# Designing a minibinder for a DUF1993 protein

The target is a DUF1993 domain-containing protein from Alphaproteobacteria, and the sequence may cover just one domain. The binding site combines a largely hydrophobic helical patch, loops rich in acidic residues and the edge of a strand.

Target sequence: MIENPNFDDVPISSIEHYLDQSGKLLEIVTQRPDAADLLAVQLAPDTFDTGFHLAVAIQFAARAVCIPGGATVPEIIEPYSITSLHALHREVLEALDNAPSIHWTSKVSHVAGNAHLTQTTADYVLRFAFPNMLFHLSQAYAGLRLSGLPIGKADFDGLHEY

Starting binder, 81 residues: GFLSDEEIEEIVDEEIEKAIERFEENGNEDLKPNVEKNRDEVRRRFIKALRRLNEQSGDPEELLEEFKAVSFRIILSAAYI

Folding the sequences together gives this model.
Amino acid sequence: MIENPNFDDVPISSIEHYLDQSGKLLEIVTQRPDAADLLAVQLAPDTFDTGFHLAVAIQFAARAVCIPGGATVPEIIEPYSITSLHALHREVLEALDNAPSIHWTSKVSHVAGNAHLTQTTADYVLRFAFPNMLFHLSQAYAGLRLSGLPIGKADFDGLHEY
Amino acid sequence: GFLSDEEIEEIVDEEIEKAIERFEENGNEDLKPNVEKNRDEVRRRFIKALRRLNEQSGDPEELLEEFKAVSFRIILSAAYI
Repeated sequence: MIENPNFDDVPISSIEHYLDQSGKLLEIVTQRPDAADLLAVQLAPDTFDTGFHLAVAIQFAARAVCIPGGATVPEIIEPYSITSLHALHREVLEALDNAPSIHWTSKVSHVAGNAHLTQTTADYVLRFAFPNMLFHLSQAYAGLRLSGLPIGKADFDGLHEY
Repeated sequence: GFLSDEEIEEIVDEEIEKAIERFEENGNEDLKPNVEKNRDEVRRRFIKALRRLNEQSGDPEELLEEFKAVSFRIILSAAYI
């Protein structure tokens, strides 16, 4: 018996994929003797730095998967460090593994800046949480590129080859 | 650490006001209500961060400088994320 494709798994596996990619970027930074300086780079004054963008991206994976079922999202600890970013990454992996099953039609109420939003879980994950994860991951990637790290599209998405 | 728990809370209460002022001065006046709605959570995060810096630091000047950077990130996160 051929089972129907389980499209419900695609959003979760996509989030897991980019959580893995964030871990690979974190490993590249970790290997550098100037890791703390790389994390401190800001693309513009008075914005998040590279390290905090990476932390927020990692946390958004947990926000996407855990919040709809009422599970706790790991906290970003300040001051952050290479060590705390690795700890956050492990905590988020664990949180995803332990997250309740997703009910895509259930409602999520949350706040985004000034907006008070109520969305279906599908809309929350696909329109809000996952795009925000990718936004922050892209900003972290850009900070590392600005700093001169020899990373490219393949390091971001794990799909391109050159 | 150089700071008692009482000194940490005093520094945090003073820094919250300064960090909000800096946030508004950077063109974010319209987002001040978001920070105020989250003020208890911001305060808890400021306390945790300063307590952690106090445990790590051997230099009071470095501690306070790092706390300003941390405070900025916490405020910005409360306003935008």

Every structure and outcome here comes from computer prediction, not laboratory measurement. Each trial changes the template, meaning the best binder so far.

## Trial 1

Q: What is the predicted effect of N26K and A49L on binding?

A: Negative, strongly so, and no reliable bound structure emerges. In the template, Asn26 on helix 1 hydrogen-bonds to target Asp46, and Ala49 on helix 2 rests against target Glu78. Lysine may be too long to keep that bond, and leucine may crowd the loop.

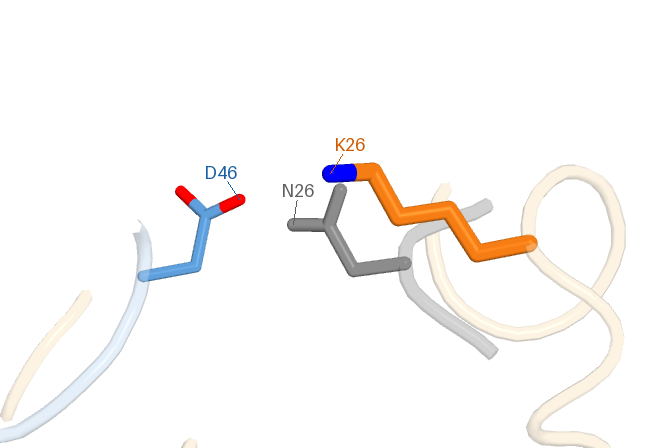
N26K near target Asp46, overlaid on the template's pose, with the old side chain gray, the new one orange and target residues blue. Dashes in these pictures mark polar contacts in a single prediction; the text goes by what most predictions agree on, which may be fewer bonds.

## Trial 2

Q: True or false: N34I, V70A and F72G weaken predicted binding.

A: True, it becomes far weaker, leaving the binder's placement uncertain. The template's Asn34 hydrogen-bonds to target Gly113 and Asn114. On helix 3, Val70 touches target Glu78 and Pro79, while Phe72 covers target Asp46 and Thr47. Glycine removes that ring and tends to destabilize helices, though any of the changes could contribute.

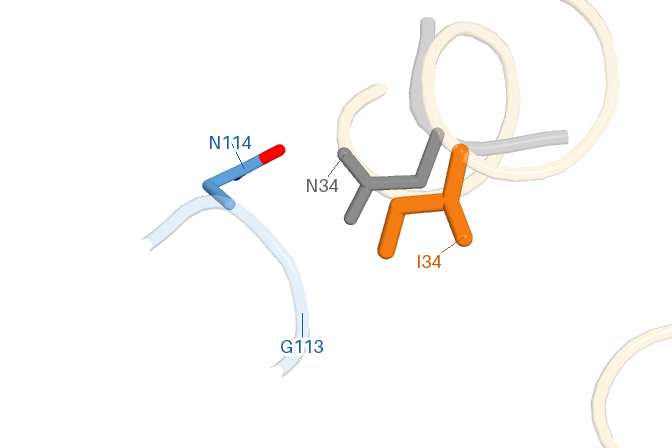
N34I beside target Gly113 and Asn114, overlaid on the template's pose.

## Trial 3

Q: How does the A49R, R73E variant stack up against the template on predicted binding?

A: Far behind it, without a dependable pose. The template's Arg73 forms salt bridges with target Asp49 and Glu78 and lies against target Phe52 and Tyr80. Glutamate would likely turn that attraction into repulsion, while arginine adds bulk at binder position 49.

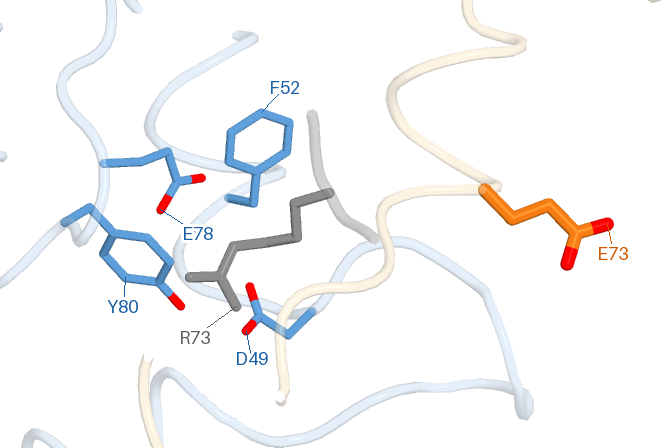
R73E among target Asp49, Phe52, Glu78 and Tyr80, overlaid on the template's pose.

## Trial 4

Q: What happens to predicted affinity with K37A and R52D?

A: It falls sharply, and the complex is poorly defined. Alanine cannot make binder Lys37's hydrogen bond to target His116. Binder Arg52 lies along target Ile77 and Pro79, so aspartate would offer less packing and put negative charge beside an acidic loop.

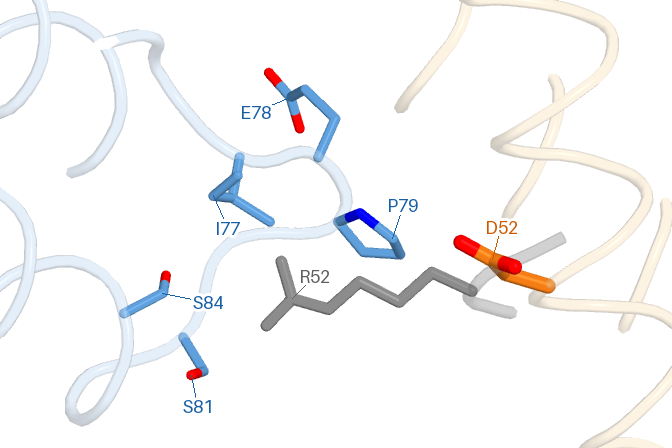
R52D with target Ile77, Glu78 and Pro79.

## Trial 5

Q: Are R52Y, L53I and R73M expected to hold the target more firmly?

A: No, much less firmly, with no convincing pose. The template's Arg52 and Leu53 both touch target Pro79, and a ring and a beta-branched side chain may fit it differently. Methionine is long and flexible like binder Arg73 but cannot form its salt bridges.

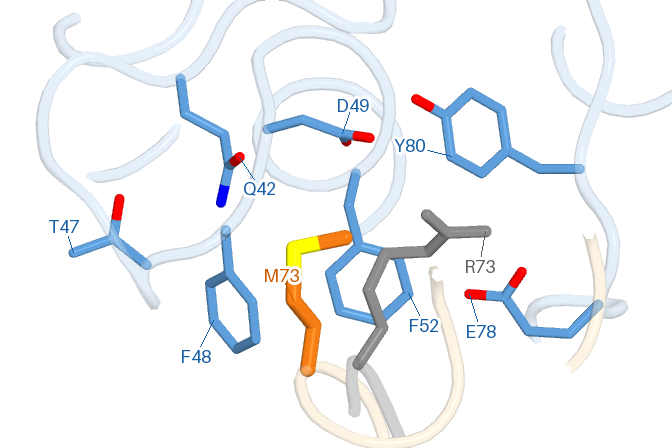
R73M near target Asp49, Phe52, Glu78 and Tyr80, overlaid on the template's pose.

## Trial 6

Q: What is the predicted effect of R52L and L76K on binding?

A: Strongly negative, with the binding position unresolved. The template's Leu76 nestles against target Thr47 and Phe48, where lysine's charge is probably costly to bury. Leucine also lacks binder Arg52's reach and charge along the acidic loop.

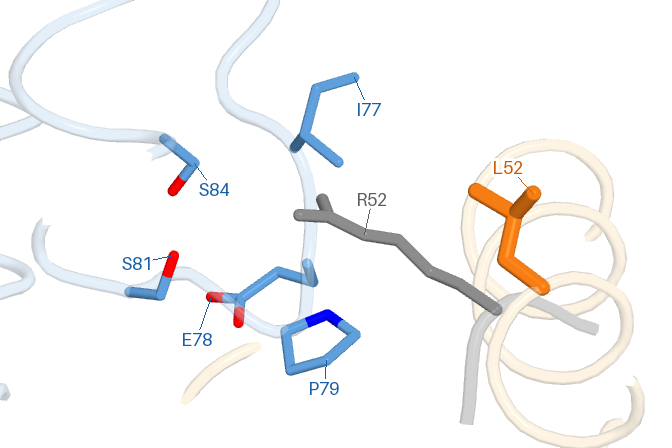
R52L beside target Ile77, Glu78 and Pro79, overlaid on the template's pose.

## Trial 7

Q: True or false: K37E, R45H and V70T weaken predicted binding.

A: True, by a wide margin, and no pose is trustworthy. The template's Lys37 bonds to target His116, Arg45 grazes target Glu75 and Ile76, and Val70 meets target Glu78 and Pro79. Threonine resembles valine in shape, so losing positive charge against an acidic site is a plausible cause.

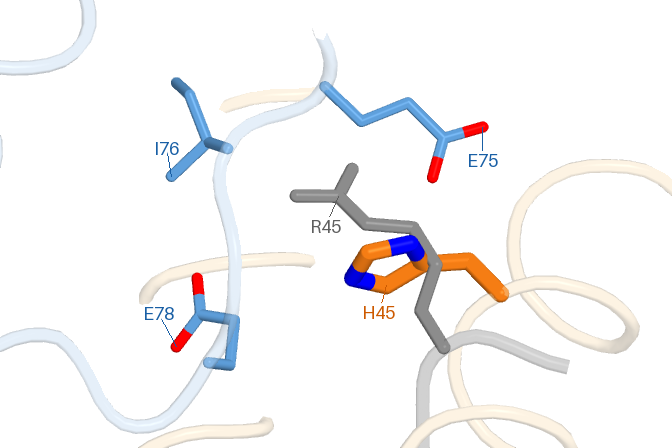
R45H near target Glu75, Ile76 and Glu78.

## Trial 8

Q: How does the N26L, L31E, F72Q variant compare with the template on predicted binding?

A: Behind it. Binder Leu26 and Gln72 make no lasting contact, giving up the hold on target Asp46 and Thr47. Binder Glu31 only brushes target Asn114, as leucine did. Binder Asn34 also leaves target Gly113, and Leu76 leaves target Thr47, suggesting that this side of the interface loosens.

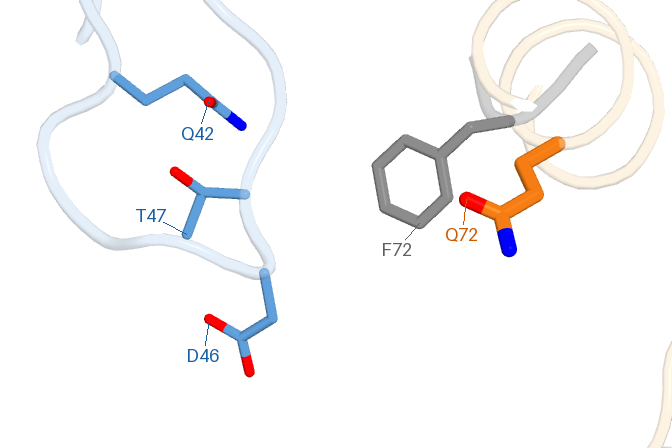
F72Q with target Gln42, Asp46 and Thr47.

## Trial 9

Q: What happens to predicted affinity with K48R, S77Y and I81T?

A: It rises, and this variant becomes the template. Binder Arg48 forms a salt bridge with target Glu75, which lysine hardly reached. Binder Tyr77 keeps serine's contact with target Phe52, extends to Val56 and hydrogen-bonds to Gln59 and Arg63; a ring with a polar tip seems suited to this mixed surface.

The binder's terminal Thr81 still touches target Phe48, loses Val56 and Phe60, and gains a backbone hydrogen bond to Arg63. Binder Phe72 slips off target Thr47. The three changes share the credit.

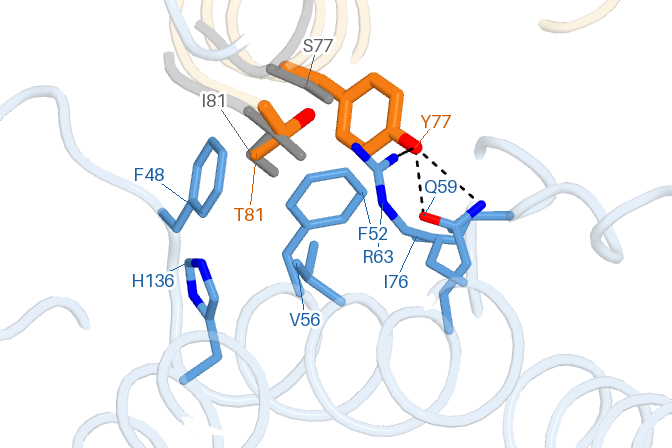
I81T and S77Y with target Phe48, Phe52, Val56, Gln59 and Arg63.

## Trial 10

Q: Are N34V and V70S expected to hold the target more firmly?

A: Yes, more firmly, and both carry forward. Binder Val34 trades asparagine's hydrogen bond to target Gly113 for packing against Gly113 and Asn114. Binder Ser70 gives up target Pro79 but hydrogen-bonds to Glu78.

Elsewhere, binder Arg45 gains a salt bridge to target Glu75, Arg73 settles against target Glu78, and Thr81 reaches target Phe60, while Asn26 stops packing against target Asp46. The similar changes N34I and V70T appeared in poor variants, but with different partners.

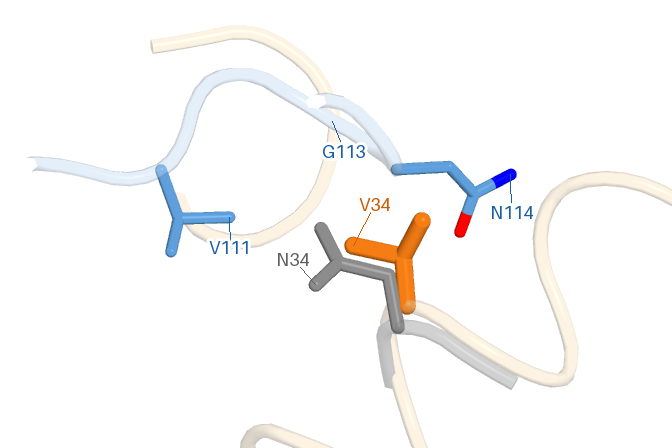
N34V beside target Val111, Gly113 and Asn114.

## Trial 11

Q: What is the predicted effect of L53K and S70R on binding?

A: Very negative, with no credible docking. Lysine puts a charge where the template's Leu53 meets nonpolar target Pro79. Arginine complements target Glu78 in charge but may not fit the space binder Ser70 occupies.

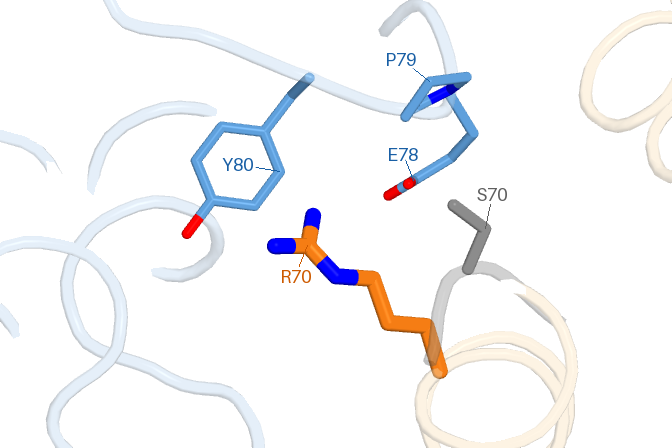
S70R near target Glu78, Pro79 and Tyr80, overlaid on the template's pose.

## Trial 12

Q: True or false: V34T, R52M and S70R weaken predicted binding.

A: True, greatly, and the pose is again uncertain. Threonine adds polarity where binder Val34 meets target Gly113 and Asn114. Methionine cannot reproduce the side-chain hydrogen bonding available to binder Arg52, which now bonds to target Glu78's backbone. S70R recurs, so crowding remains a suspect.

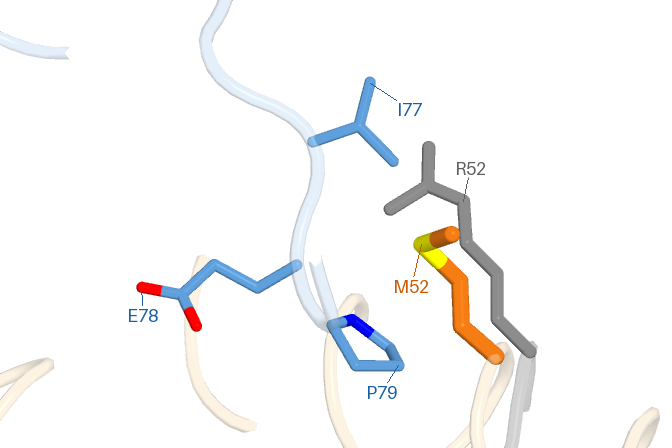
R52M with target Ile77, Glu78 and Pro79.

## Trial 13

Q: How does the D30E, A49R variant stack up against the template on predicted binding?

A: Far behind it, with no settled placement. The template's Asp30 bonds to target Asn114 through the backbone, which glutamate could in principle preserve. That points tentatively to A49R, whose bulk may outweigh its attraction to target Glu78.

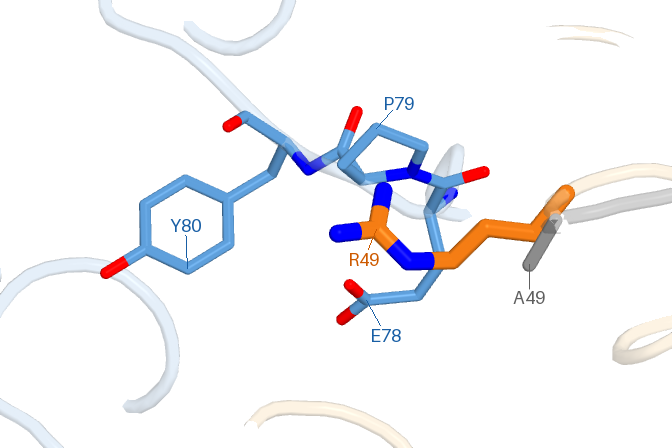
A49R near target Glu78, Pro79 and Tyr80, overlaid on the template's pose.

## Trial 14

Q: What happens to predicted affinity with A49S, L76W and A79H?

A: It drops steeply, and no clear complex forms. Tryptophan may overfill binder Leu76's place against target Thr47 and Phe48. Histidine adds bulk where binder Ala79 skims target Gly113. Serine is only slightly larger than alanine, so its role beside target Glu78 is unclear.

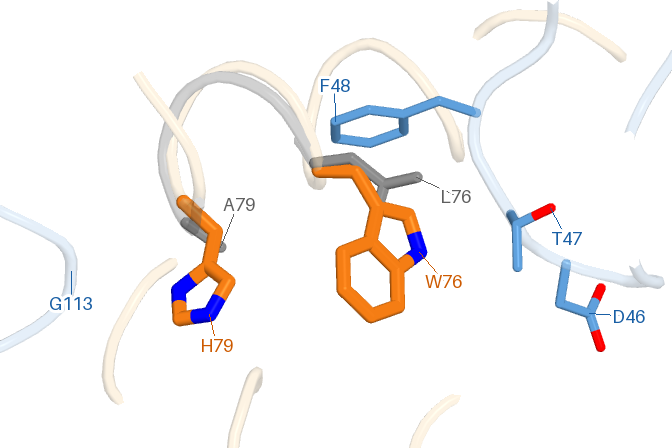
L76W and A79H with target Asp46, Thr47, Phe48 and Gly113.

## Trial 15

Q: Are R45L and L53Q expected to hold the target more firmly?

A: No, less firmly. Binder Leu45 loses arginine's salt bridge to target Glu75 and finds no replacement. Binder Gln53 still touches target Pro79, so the missing charge pair is the more visible explanation.

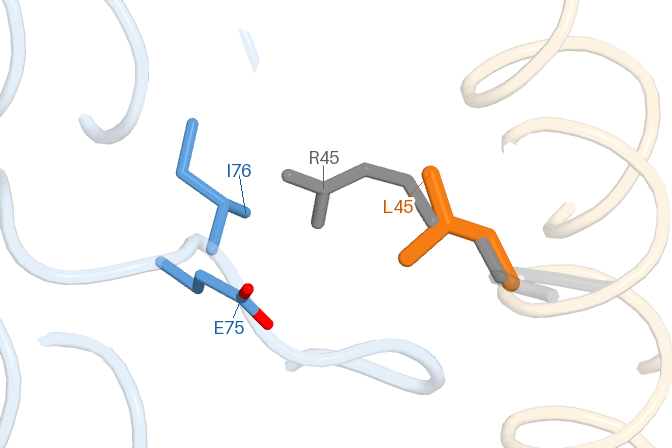
R45L near target Glu75 and Ile76.

## Trial 16

Q: What is the predicted effect of N38R and R44D on binding?

A: Positive, and both are kept. Neither helix 2 position holds a contact with the target before or after, so direct contacts do not explain the gain. Binder Glu41 no longer sits close to like-charged target Glu75, which may help, although Asp30 loses its backbone bond to target Asn114.

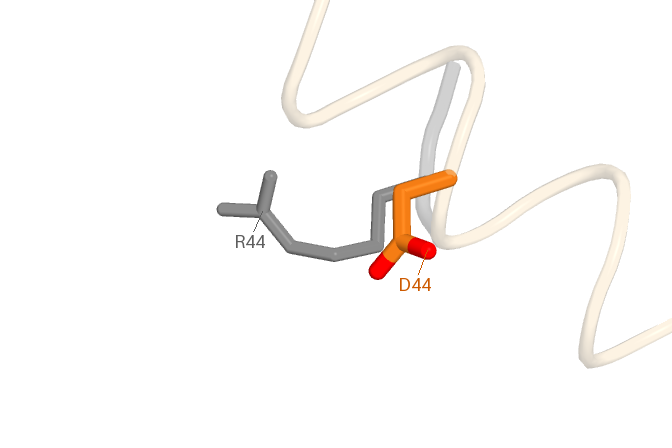
R44D, with no target residue close enough to draw.

## What this target wants

The best design comes from trial 16 and carries N34V, N38R, R44D, K48R, V70S, S77Y and I81T. Its predicted binding is far better than the starting binder's, with a confidently modelled interface.

Final sequence: GFLSDEEIEEIVDEEIEKAIERFEENGNEDLKPVVEKRRDEVRDRFIRALRRLNEQSGDPEELLEEFKASSFRIILYAAYT

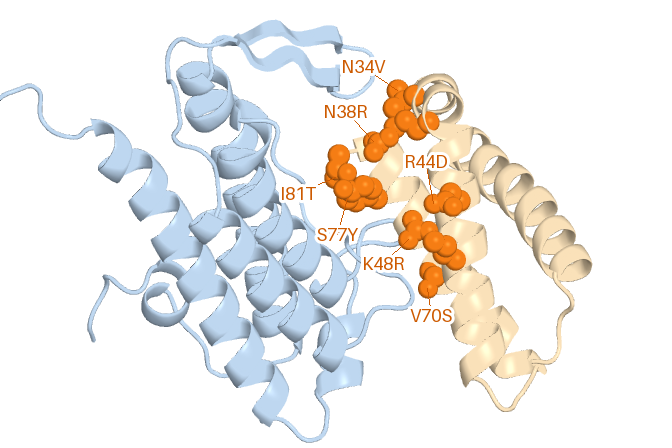
The final complex, with the target pale blue, the binder pale orange and changed side chains as orange spheres.

Because changes came in groups, individual preferences are inferences. Along the acidic loops, the predictions favor arginines on the binder: Arg73 pairs with target Asp49 and Glu78, Arg48 pairs with target Glu75, and Arg45 and Arg52 bond to the target's backbone. Beside target Glu78 they favor small binder residues, Ala49 and hydrogen-bonding Ser70, with Ile74 and Leu53 packing against target Glu78 and Pro79, respectively.

Binder Phe72 and Leu76 supply nonpolar cover across target Asp46 to Phe48. Binder Tyr77 offers a ring and a hydroxyl to the helical patch, with Thr81 against target Phe48 and Phe60. At the edge, compact binder Val34 meets target Gly113, and Lys37 bonds to target His116.

The predictions discourage replacing the interface arginines with neutral or acidic residues, adding bulk at binder positions 49 and 70, removing the ring at 72, and putting charge or a large ring at 76.